# Mutating a minibinder against a Bacteroidales sigma factor

The target was a Sigma-70 family RNA polymerase sigma factor from Bacteroidales.

Target sequence: MRVEKEREQAFLALVKEYRRLIYKVCYLYAKDEEHLKDLHQEVLVNLWQGFGSFKGDAKISSWIYRVSLNTCISFHRKHDKITDTLPLENLFGLVSEEDEKAAYLREMYQLISQLNRLEKAIIMLWLDERSYEEIAEITGLSRNNIASKLKRIKEKLNVLANQ

Starting binder: MSISKSDKEDKEELKRKIKKLLKKIDKSKSKLSKKFKKRNKKILKSILENVDKINPEDYKIIVKFIDILF

A model of the two together, with the target as the first chain:
Amino acid sequence: MRVEKEREQAFLALVKEYRRLIYKVCYLYAKDEEHLKDLHQEVLVNLWQGFGSFKGDAKISSWIYRVSLNTCISFHRKHDKITDTLPLENLFGLVSEEDEKAAYLREMYQLISQLNRLEKAIIMLWLDERSYEEIAEITGLSRNNIASKLKRIKEKLNVLANQ
Amino acid sequence: MSISKSDKEDKEELKRKIKKLLKKIDKSKSKLSKKFKKRNKKILKSILENVDKINPEDYKIIVKFIDILF
Repeated sequence: MRVEKEREQAFLALVKEYRRLIYKVCYLYAKDEEHLKDLHQEVLVNLWQGFGSFKGDAKISSWIYRVSLNTCISFHRKHDKITDTLPLENLFGLVSEEDEKAAYLREMYQLISQLNRLEKAIIMLWLDERSYEEIAEITGLSRNNIASKLKRIKEKLNVLANQ
Repeated sequence: MSISKSDKEDKEELKRKIKKLLKKIDKSKSKLSKKFKKRNKKILKSILENVDKINPEDYKIIVKFIDILF
């Protein structure tokens, strides 16, 4: 009883500390607010289930990213289309900023929203300043594979940005 | 004390990245149009001119995005 309560308290503290990271990942893949709540709940369940076996052989933030992304990418693959997601510009609070920079950011997120689920994960981790090695660890791909995929993402974004 | 040093280092890192990226765009032989290059250079120069007045975290994502384009 005391050990279980202490473990629960440690987990809740961890979730509180990384709540913005968890929310950001869930928001990236959510179709609407109800789906966002479902994804967030499923991520928390999977984090709890893995919490006791986490050995600290990776950064805690990398582990949280990995669980959250794996949950959101593979969770409930229904017949629903993947094309509709929540507006990514809302994630960064850019709705009513300066017209020049805010317009650039809105266009940037609209381009990113056209990428597939794995491509979105890779670009968002890159934008969050994760190294190729960290991205590889989080996604389960090799460093060379990440470099190749980022090159392909660049080409895709260039086509989209030039129409 | 360490807060002030950290902020100063963050701004200098952003300036360095922007200057390097502006040179990269100028040397780019990519299929990207002159208009696309000009737009991205304009936004980078705007960030660089205002770096002392801005929170660098707010604009790092733009710089990182442009970096992957070129």

Every structure and binding outcome here is a computed prediction, not a measurement.

## Helix 3 and the target's Y104 region

The first design changed the binder's F to H at position 65 and I to R at position 66, and was predicted to be far less able to bind the target. In the parent sequence, F65 lay against the target's Y104, M108, I112 and L157, while its helix 3 neighbour I66 also touched Y104. The variant could not be placed reliably on the target. Polar side chains probably suited this greasy surface poorly, though neither mutation could be blamed alone. Both were dropped.

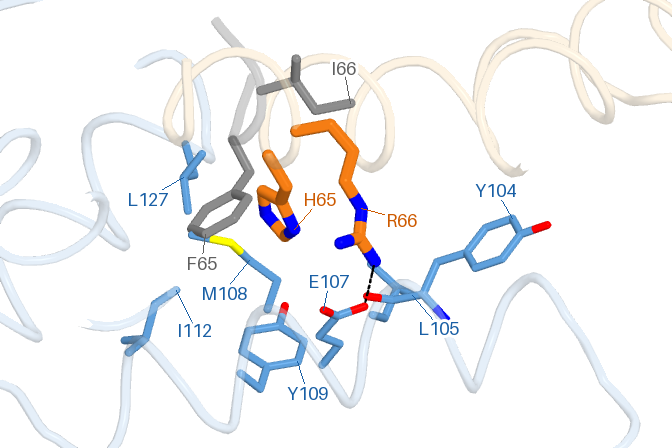
F to H at position 65 and I to R at position 66, with old side chains in gray, new ones in orange and target residues, including Y104, M108 and I112, in blue. Dashes in these pictures mark polar contacts in a single prediction; the text follows the consensus of the predictions, so the two can differ.

## Helices 1 and 2, the loop between them and the end of helix 3

The next design combined L to T at position 32 with K to H at position 42. Its computed binding was worse than the parent sequence's, and it was set aside. The binder's loop residue L32 had rested on the target's N158, whereas threonine found no lasting partner. On helix 2, H42 hydrogen-bonded to the target's E100, which lysine had only grazed. The binder shifted, gaining salt bridges to target R20 but losing the contact between its N40 and target Y104. The losses apparently outweighed the new polar contacts.

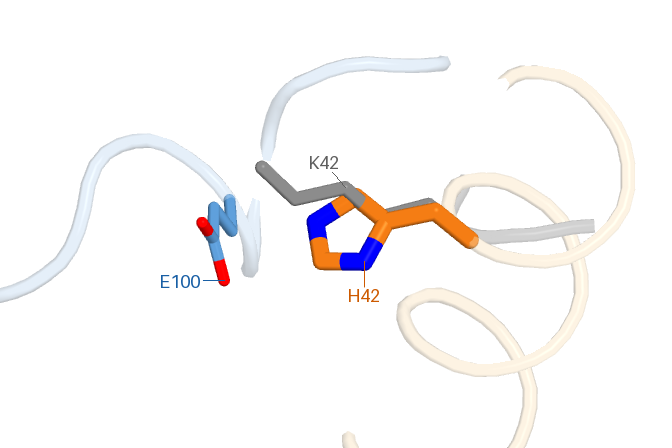
K to H at position 42 beside target E100, with the old binder laid onto the new pose.

With K to R at position 17, the binder was expected to bind about equally well. Either side chain reached from helix 1 to form a salt bridge with the target's E129, so the shared positive charge plausibly made them interchangeable. Lysine stayed.

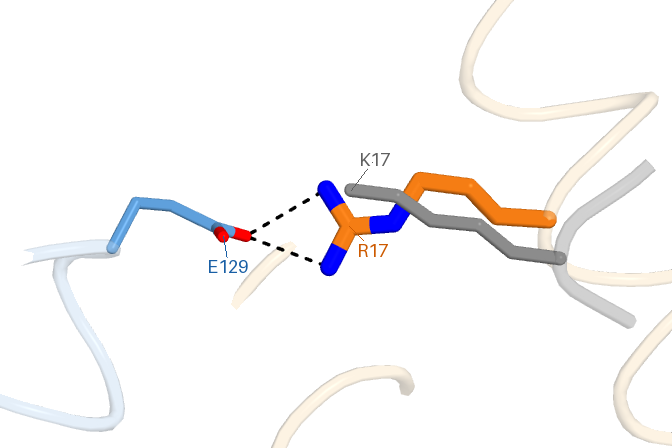
K to R at position 17, shown with target E129.

Mutating I to T at position 43 made the modelled grip looser than before. This helix 2 isoleucine had packed against the target's E100, K101 and Y104, while the smaller, more polar threonine only brushed E107. The binder moved, and its L32, N40 and Y59 lost their packing too. Isoleucine may have helped seat helix 2 in its original arrangement, and it was retained.

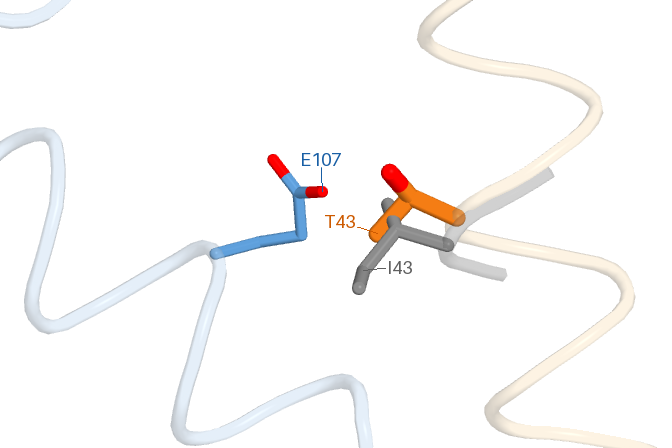
I to T at position 43 near target E107, with the old binder overlaid on the new pose.

Together, L to H at position 32 and L to P at position 69 weakened predicted binding. In a shifted pose, the binder's H32 hydrogen-bonded to the target's N158 and N162. At the end of helix 3, however, the backbone hydrogen bond from L69 to target N158 gave way to a glancing contact. Proline lacks an amide hydrogen and tends to distort helices, which made it a reasonable suspect, but it was not tested alone. Neither mutation was kept.

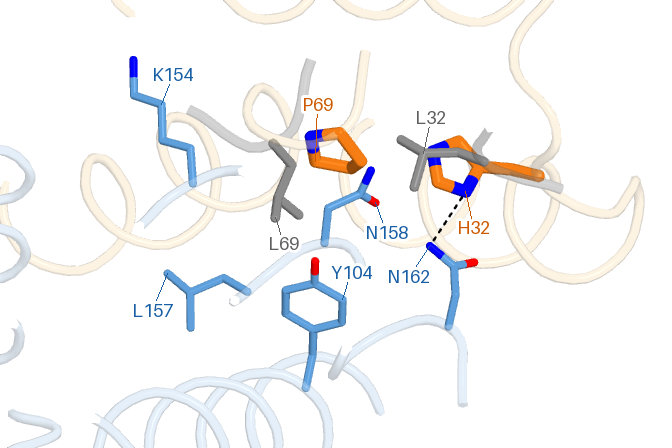
L to H at position 32 and L to P at position 69, with target K154, L157, N158 and N162.

After L to V at position 32, predicted affinity was on a par with the parent sequence. The shorter valine leaned on the target's N162 instead of N158, seemingly exchanging one modest loop contact for another. Leucine remained.

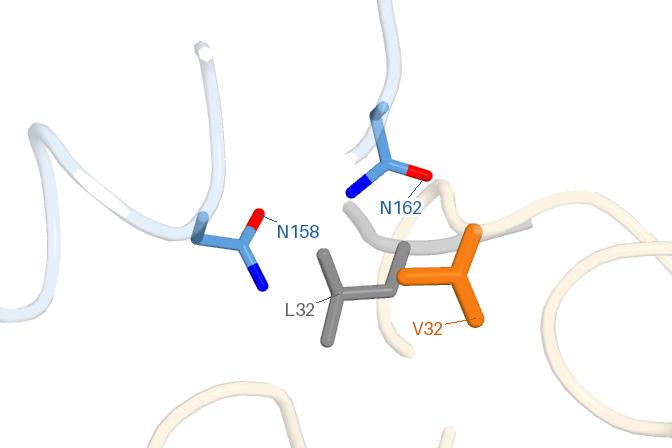
L to V at position 32, alongside target N158 and N162.

## Helices 2 and 3, from target Y104 to E129

A design pairing I to T at position 43 with I to M at position 61 was predicted to be about as able to bind as the parent sequence, and was not adopted. The pose changed, and the binder's T43 traded isoleucine's packing for a hydrogen bond to target E107. On helix 3, M61 kept contact with the target's M108 and L127 but not F92 or Y109. Since the threonine alone had done worse, methionine appeared to compensate, perhaps by letting the binder settle differently.

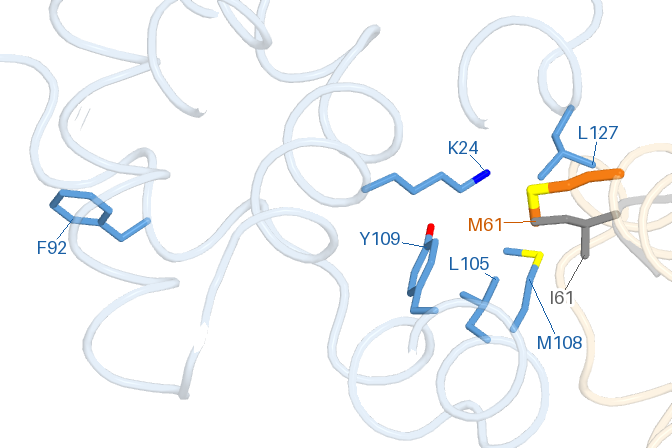
I to M at position 61, among target F92, M108, Y109 and L127.

Next came I to R at position 62 with K to R at position 64, and computed binding was judged worse. The binder's R62 still lay against the target's Y104 and L105. Its R64 preserved lysine's contacts with target W126, L127 and E129 and added a hydrogen bond to the W126 backbone. Apart from binder I43 leaving target E100, the contacts offered little explanation, although putting a charge against a hydrophobic patch at position 62 could have been costly. The pair was discarded.

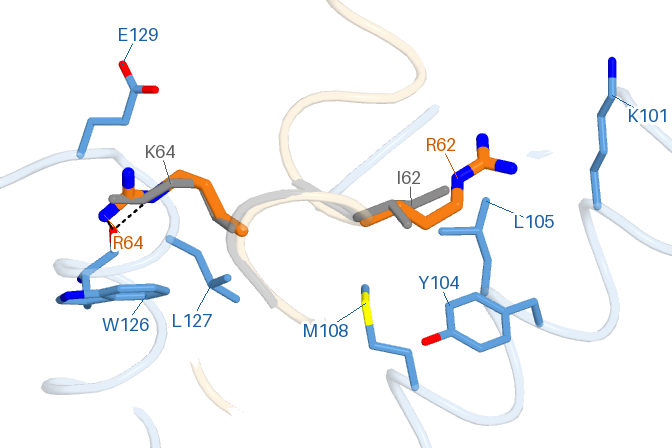
I to R at position 62 and K to R at position 64, with target Y104, L105, W126 and E129.

With I to E at position 61 and K to R at position 64, the binder was expected to bind better. Its I61 had packed against the target's F92, M108, Y109 and L127, whereas glutamate hydrogen-bonded to Y109, whose hydroxyl is a natural partner for a carboxylate. Binder R64 again bonded to the backbone of target W126. Farther along helix 3, F65 gained contact with target L111 and L69 with target L157, suggesting a snugger fit. Both mutations entered the parent sequence.

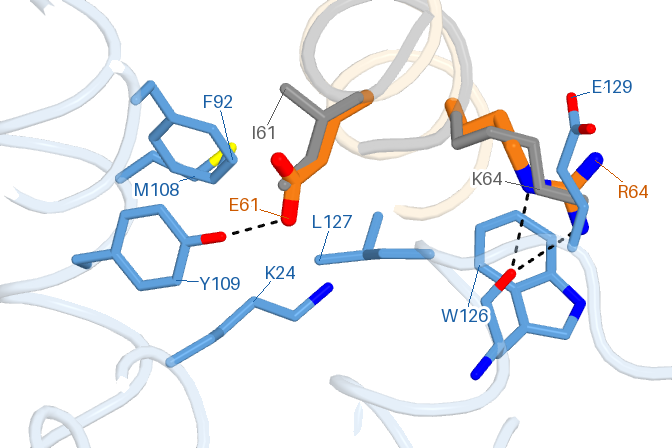
I to E at position 61 and K to R at position 64, with target K24, Y109, W126 and L127.

Changing R to G at position 64 left the modelled grip no tighter or looser than before. Glycine lost the hydrogen bond and hardly reached the target's W126 and L127, while the binder's K60 picked up contact with target E129. Arginine thus looked dispensable, which pointed to E61 as the likelier source of the preceding gain. The parent sequence kept R64.

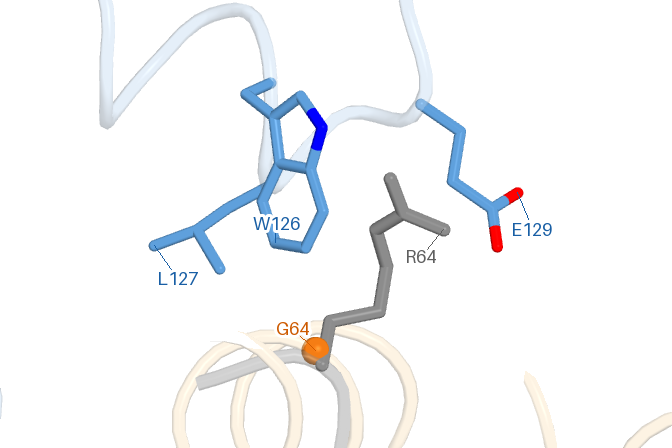
R to G at position 64, facing target W126, L127 and E129.

Combining R to K at position 64 with F to Y at position 65 left predicted binding much as it was. Lysine gave up the bond to the target's W126 backbone. Tyrosine held on to target Y104 and M108 but not L111, I112 or L157, and elsewhere binder K42 formed a salt bridge with target E100. An aromatic ring over Y104 and M108 may have preserved enough of the packing. Neither mutation was carried forward.

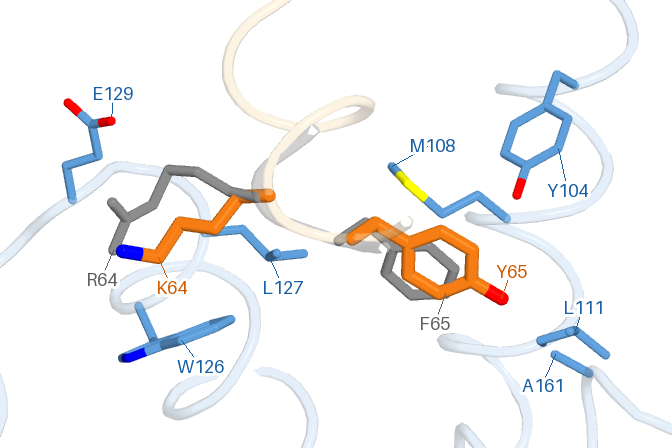
R to K at position 64 and F to Y at position 65, with target Y104, M108, L111 and W126.

After R to D at position 39, the binder showed a large loss in predicted affinity. Its R39, on helix 2, had formed a salt bridge with the target's E107, and with aspartate no dependable binding arrangement emerged. Reversing the charge probably turned attraction into repulsion. Because this was a single mutation, the loss could be assigned to position 39, where arginine stayed.

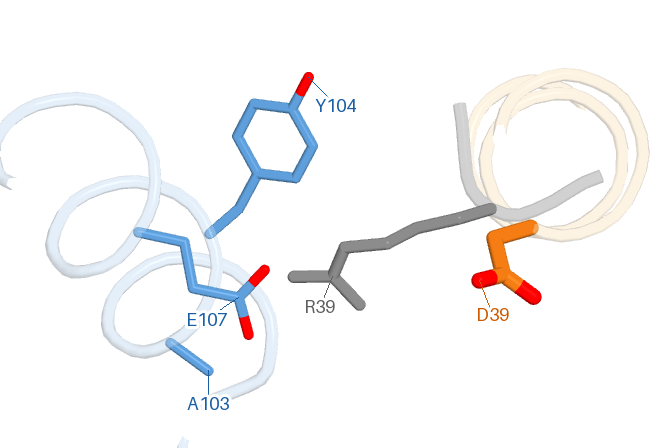
R to D at position 39 near target A103, Y104 and E107, with the variant laid onto the earlier design's pose.

## Position 68 and the surface beside target W126

The design with I to F at position 68 was predicted to be better able to bind the target. Near the end of helix 3, isoleucine had reached only the target's I123 and W126. Phenylalanine kept those and extended to L150, I153, K154 and L157, probably filling a largely hydrophobic hollow that isoleucine had left partly empty. The binder's L69 lost its backbone hydrogen bond to target N158, while its K31 gained one to target N162. This became the parent sequence.

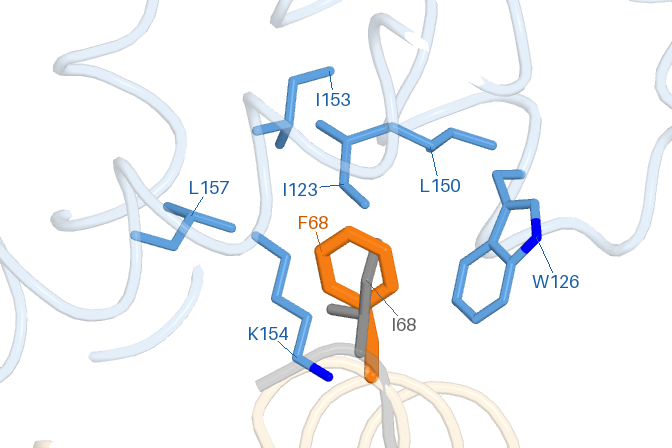
I to F at position 68, among target I123, W126, L150, I153, K154 and L157.

## The loop and the polar side chains of helix 2

For K to G at position 31, computed binding was equivalent to the parent sequence's. This loop residue hydrogen-bonded to the target's N162 through its backbone, which glycine did too, so the side chain presumably contributed little. The mutation was not taken up.

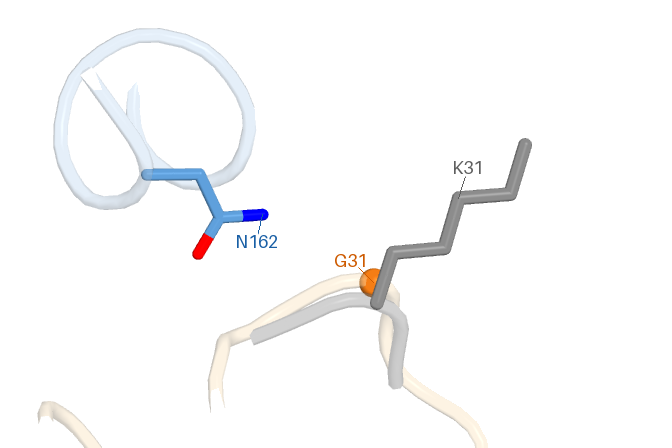
K to G at position 31, next to target N162.

With N to S at position 40, the binder was expected to bind just as well. Like asparagine, serine both touched and hydrogen-bonded to the target's Y104, although binder F65 lost contact with that ring. Either small polar side chain seemed adequate here, and asparagine remained.

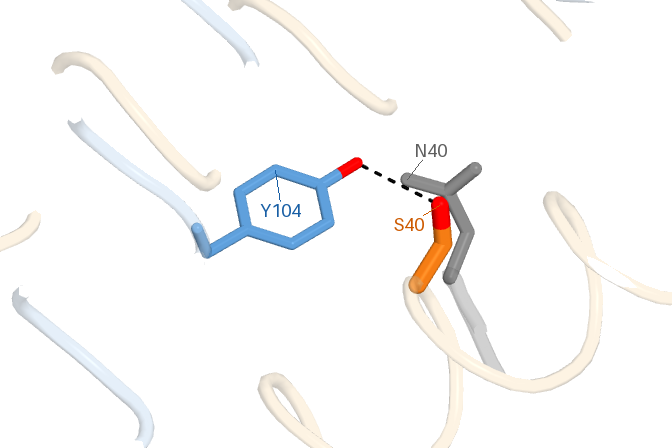
N to S at position 40, shown with target Y104.

The modelled grip after K to R at position 42 was essentially unchanged. Lysine had scarcely reached the target's E100, whereas arginine formed a salt bridge with it. Charge pairs often add little when water competes for both partners, which may have applied here. Lysine was retained.

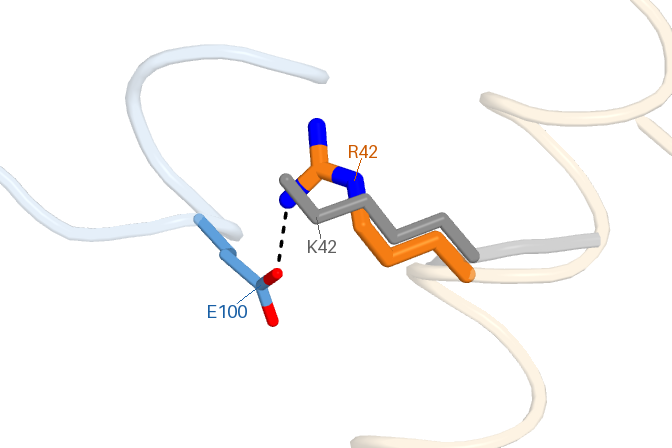
K to R at position 42, opposite target E100.

Making K to G at position 31 and K to R at position 42 together also left predicted binding as it was, so the parent sequence stood. The backbone bond to target N162 persisted, but this time the binder's R42 only skimmed target E100. A similar outcome with or without that salt bridge supported the idea that it was marginal.

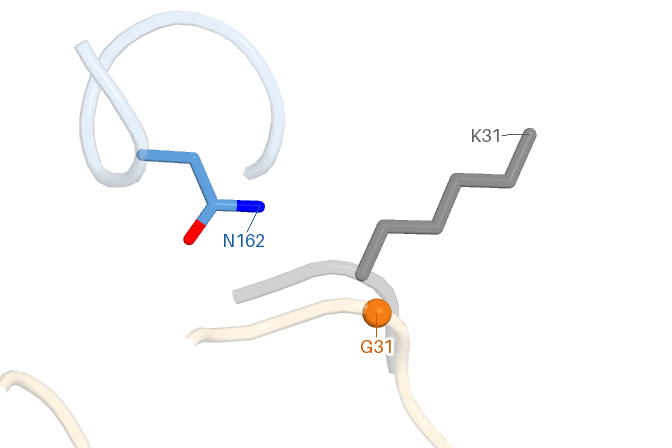
K to G at position 31 in the double mutant, with target N162.

After L to A at position 32, predicted affinity remained level with the parent sequence. Alanine made only faint contact with the target's N158 and N162, but the binder's S33 hydrogen-bonded to N162 and its L69 regained the backbone bond to N158. These may have offset the lost leucine packing. The mutation was left out.

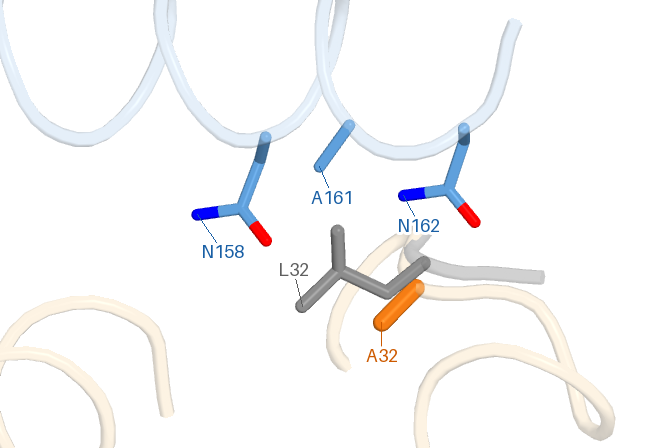
L to A at position 32, near target N158, A161 and N162.

## The far end of helix 3

A design carrying I to E at position 66 and F to Y at position 68 was predicted to be less able to bind, and was rejected. The binder's E66 kept contact with target Y104 and added a hydrogen bond to it. Its Y68 bonded to the backbone of target L150 and K154 but no longer touched L157, and its F65 lost target L111. The new bonds may not have repaid the cost of stripping water from polar groups, though each mutation's share was unresolved.

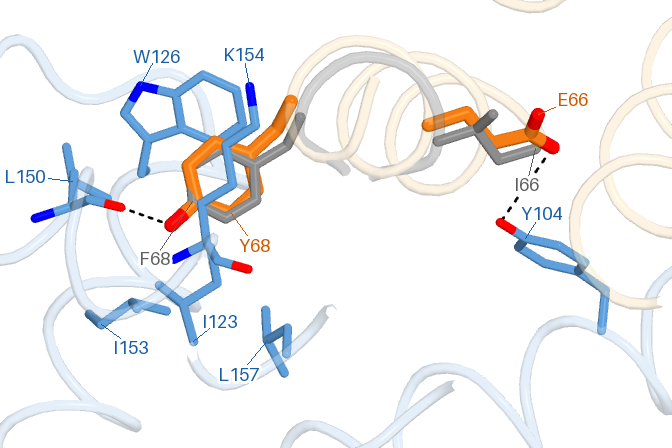
I to E at position 66 and F to Y at position 68, with target Y104, W126, L150, K154 and L157.

## The interface as a whole

The best design carried I to E at position 61, K to R at position 64 and I to F at position 68. Its predicted binding was far better than the starting binder's, and its interface was modelled with confidence.

Final sequence: MSISKSDKEDKEELKRKIKKLLKKIDKSKSKLSKKFKKRNKKILKSILENVDKINPEDYKEIVRFIDFLF

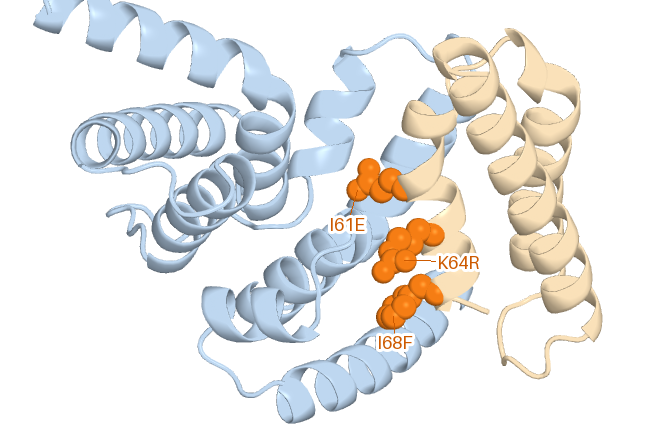
The whole final complex, with the target in pale blue, the binder in pale orange and side chains that differ from the start as orange spheres.

The predictions favored a hydrophobic face on the binder's helix 3: isoleucines at 62 and 66 against target Y104, phenylalanine or tyrosine at 65 over target M108, and phenylalanine at 68 reaching from target W126 to L157. Beside that face, they favored glutamate at 61, which in the final model hydrogen-bonded to the target's Y109, formed a salt bridge with K24 and touched M108 and L127. On helix 2, they favored arginine at 39 opposite target E107 and isoleucine at 43, where threonine was tolerated only alongside methionine at 61.

Binder positions 17, 31, 32, 40, 42 and 64 each accepted a single mutation with little predicted effect. The clearest thing to avoid was a negative charge at 39. Charges at 62 or 66, histidine at 65, tyrosine at 68 and proline at 69 also deserved caution, although each appeared only in a paired design. Across these predictions, extra hydrogen bonds and salt bridges were no guarantee of improvement, while both gains came with added hydrophobic packing along helix 3.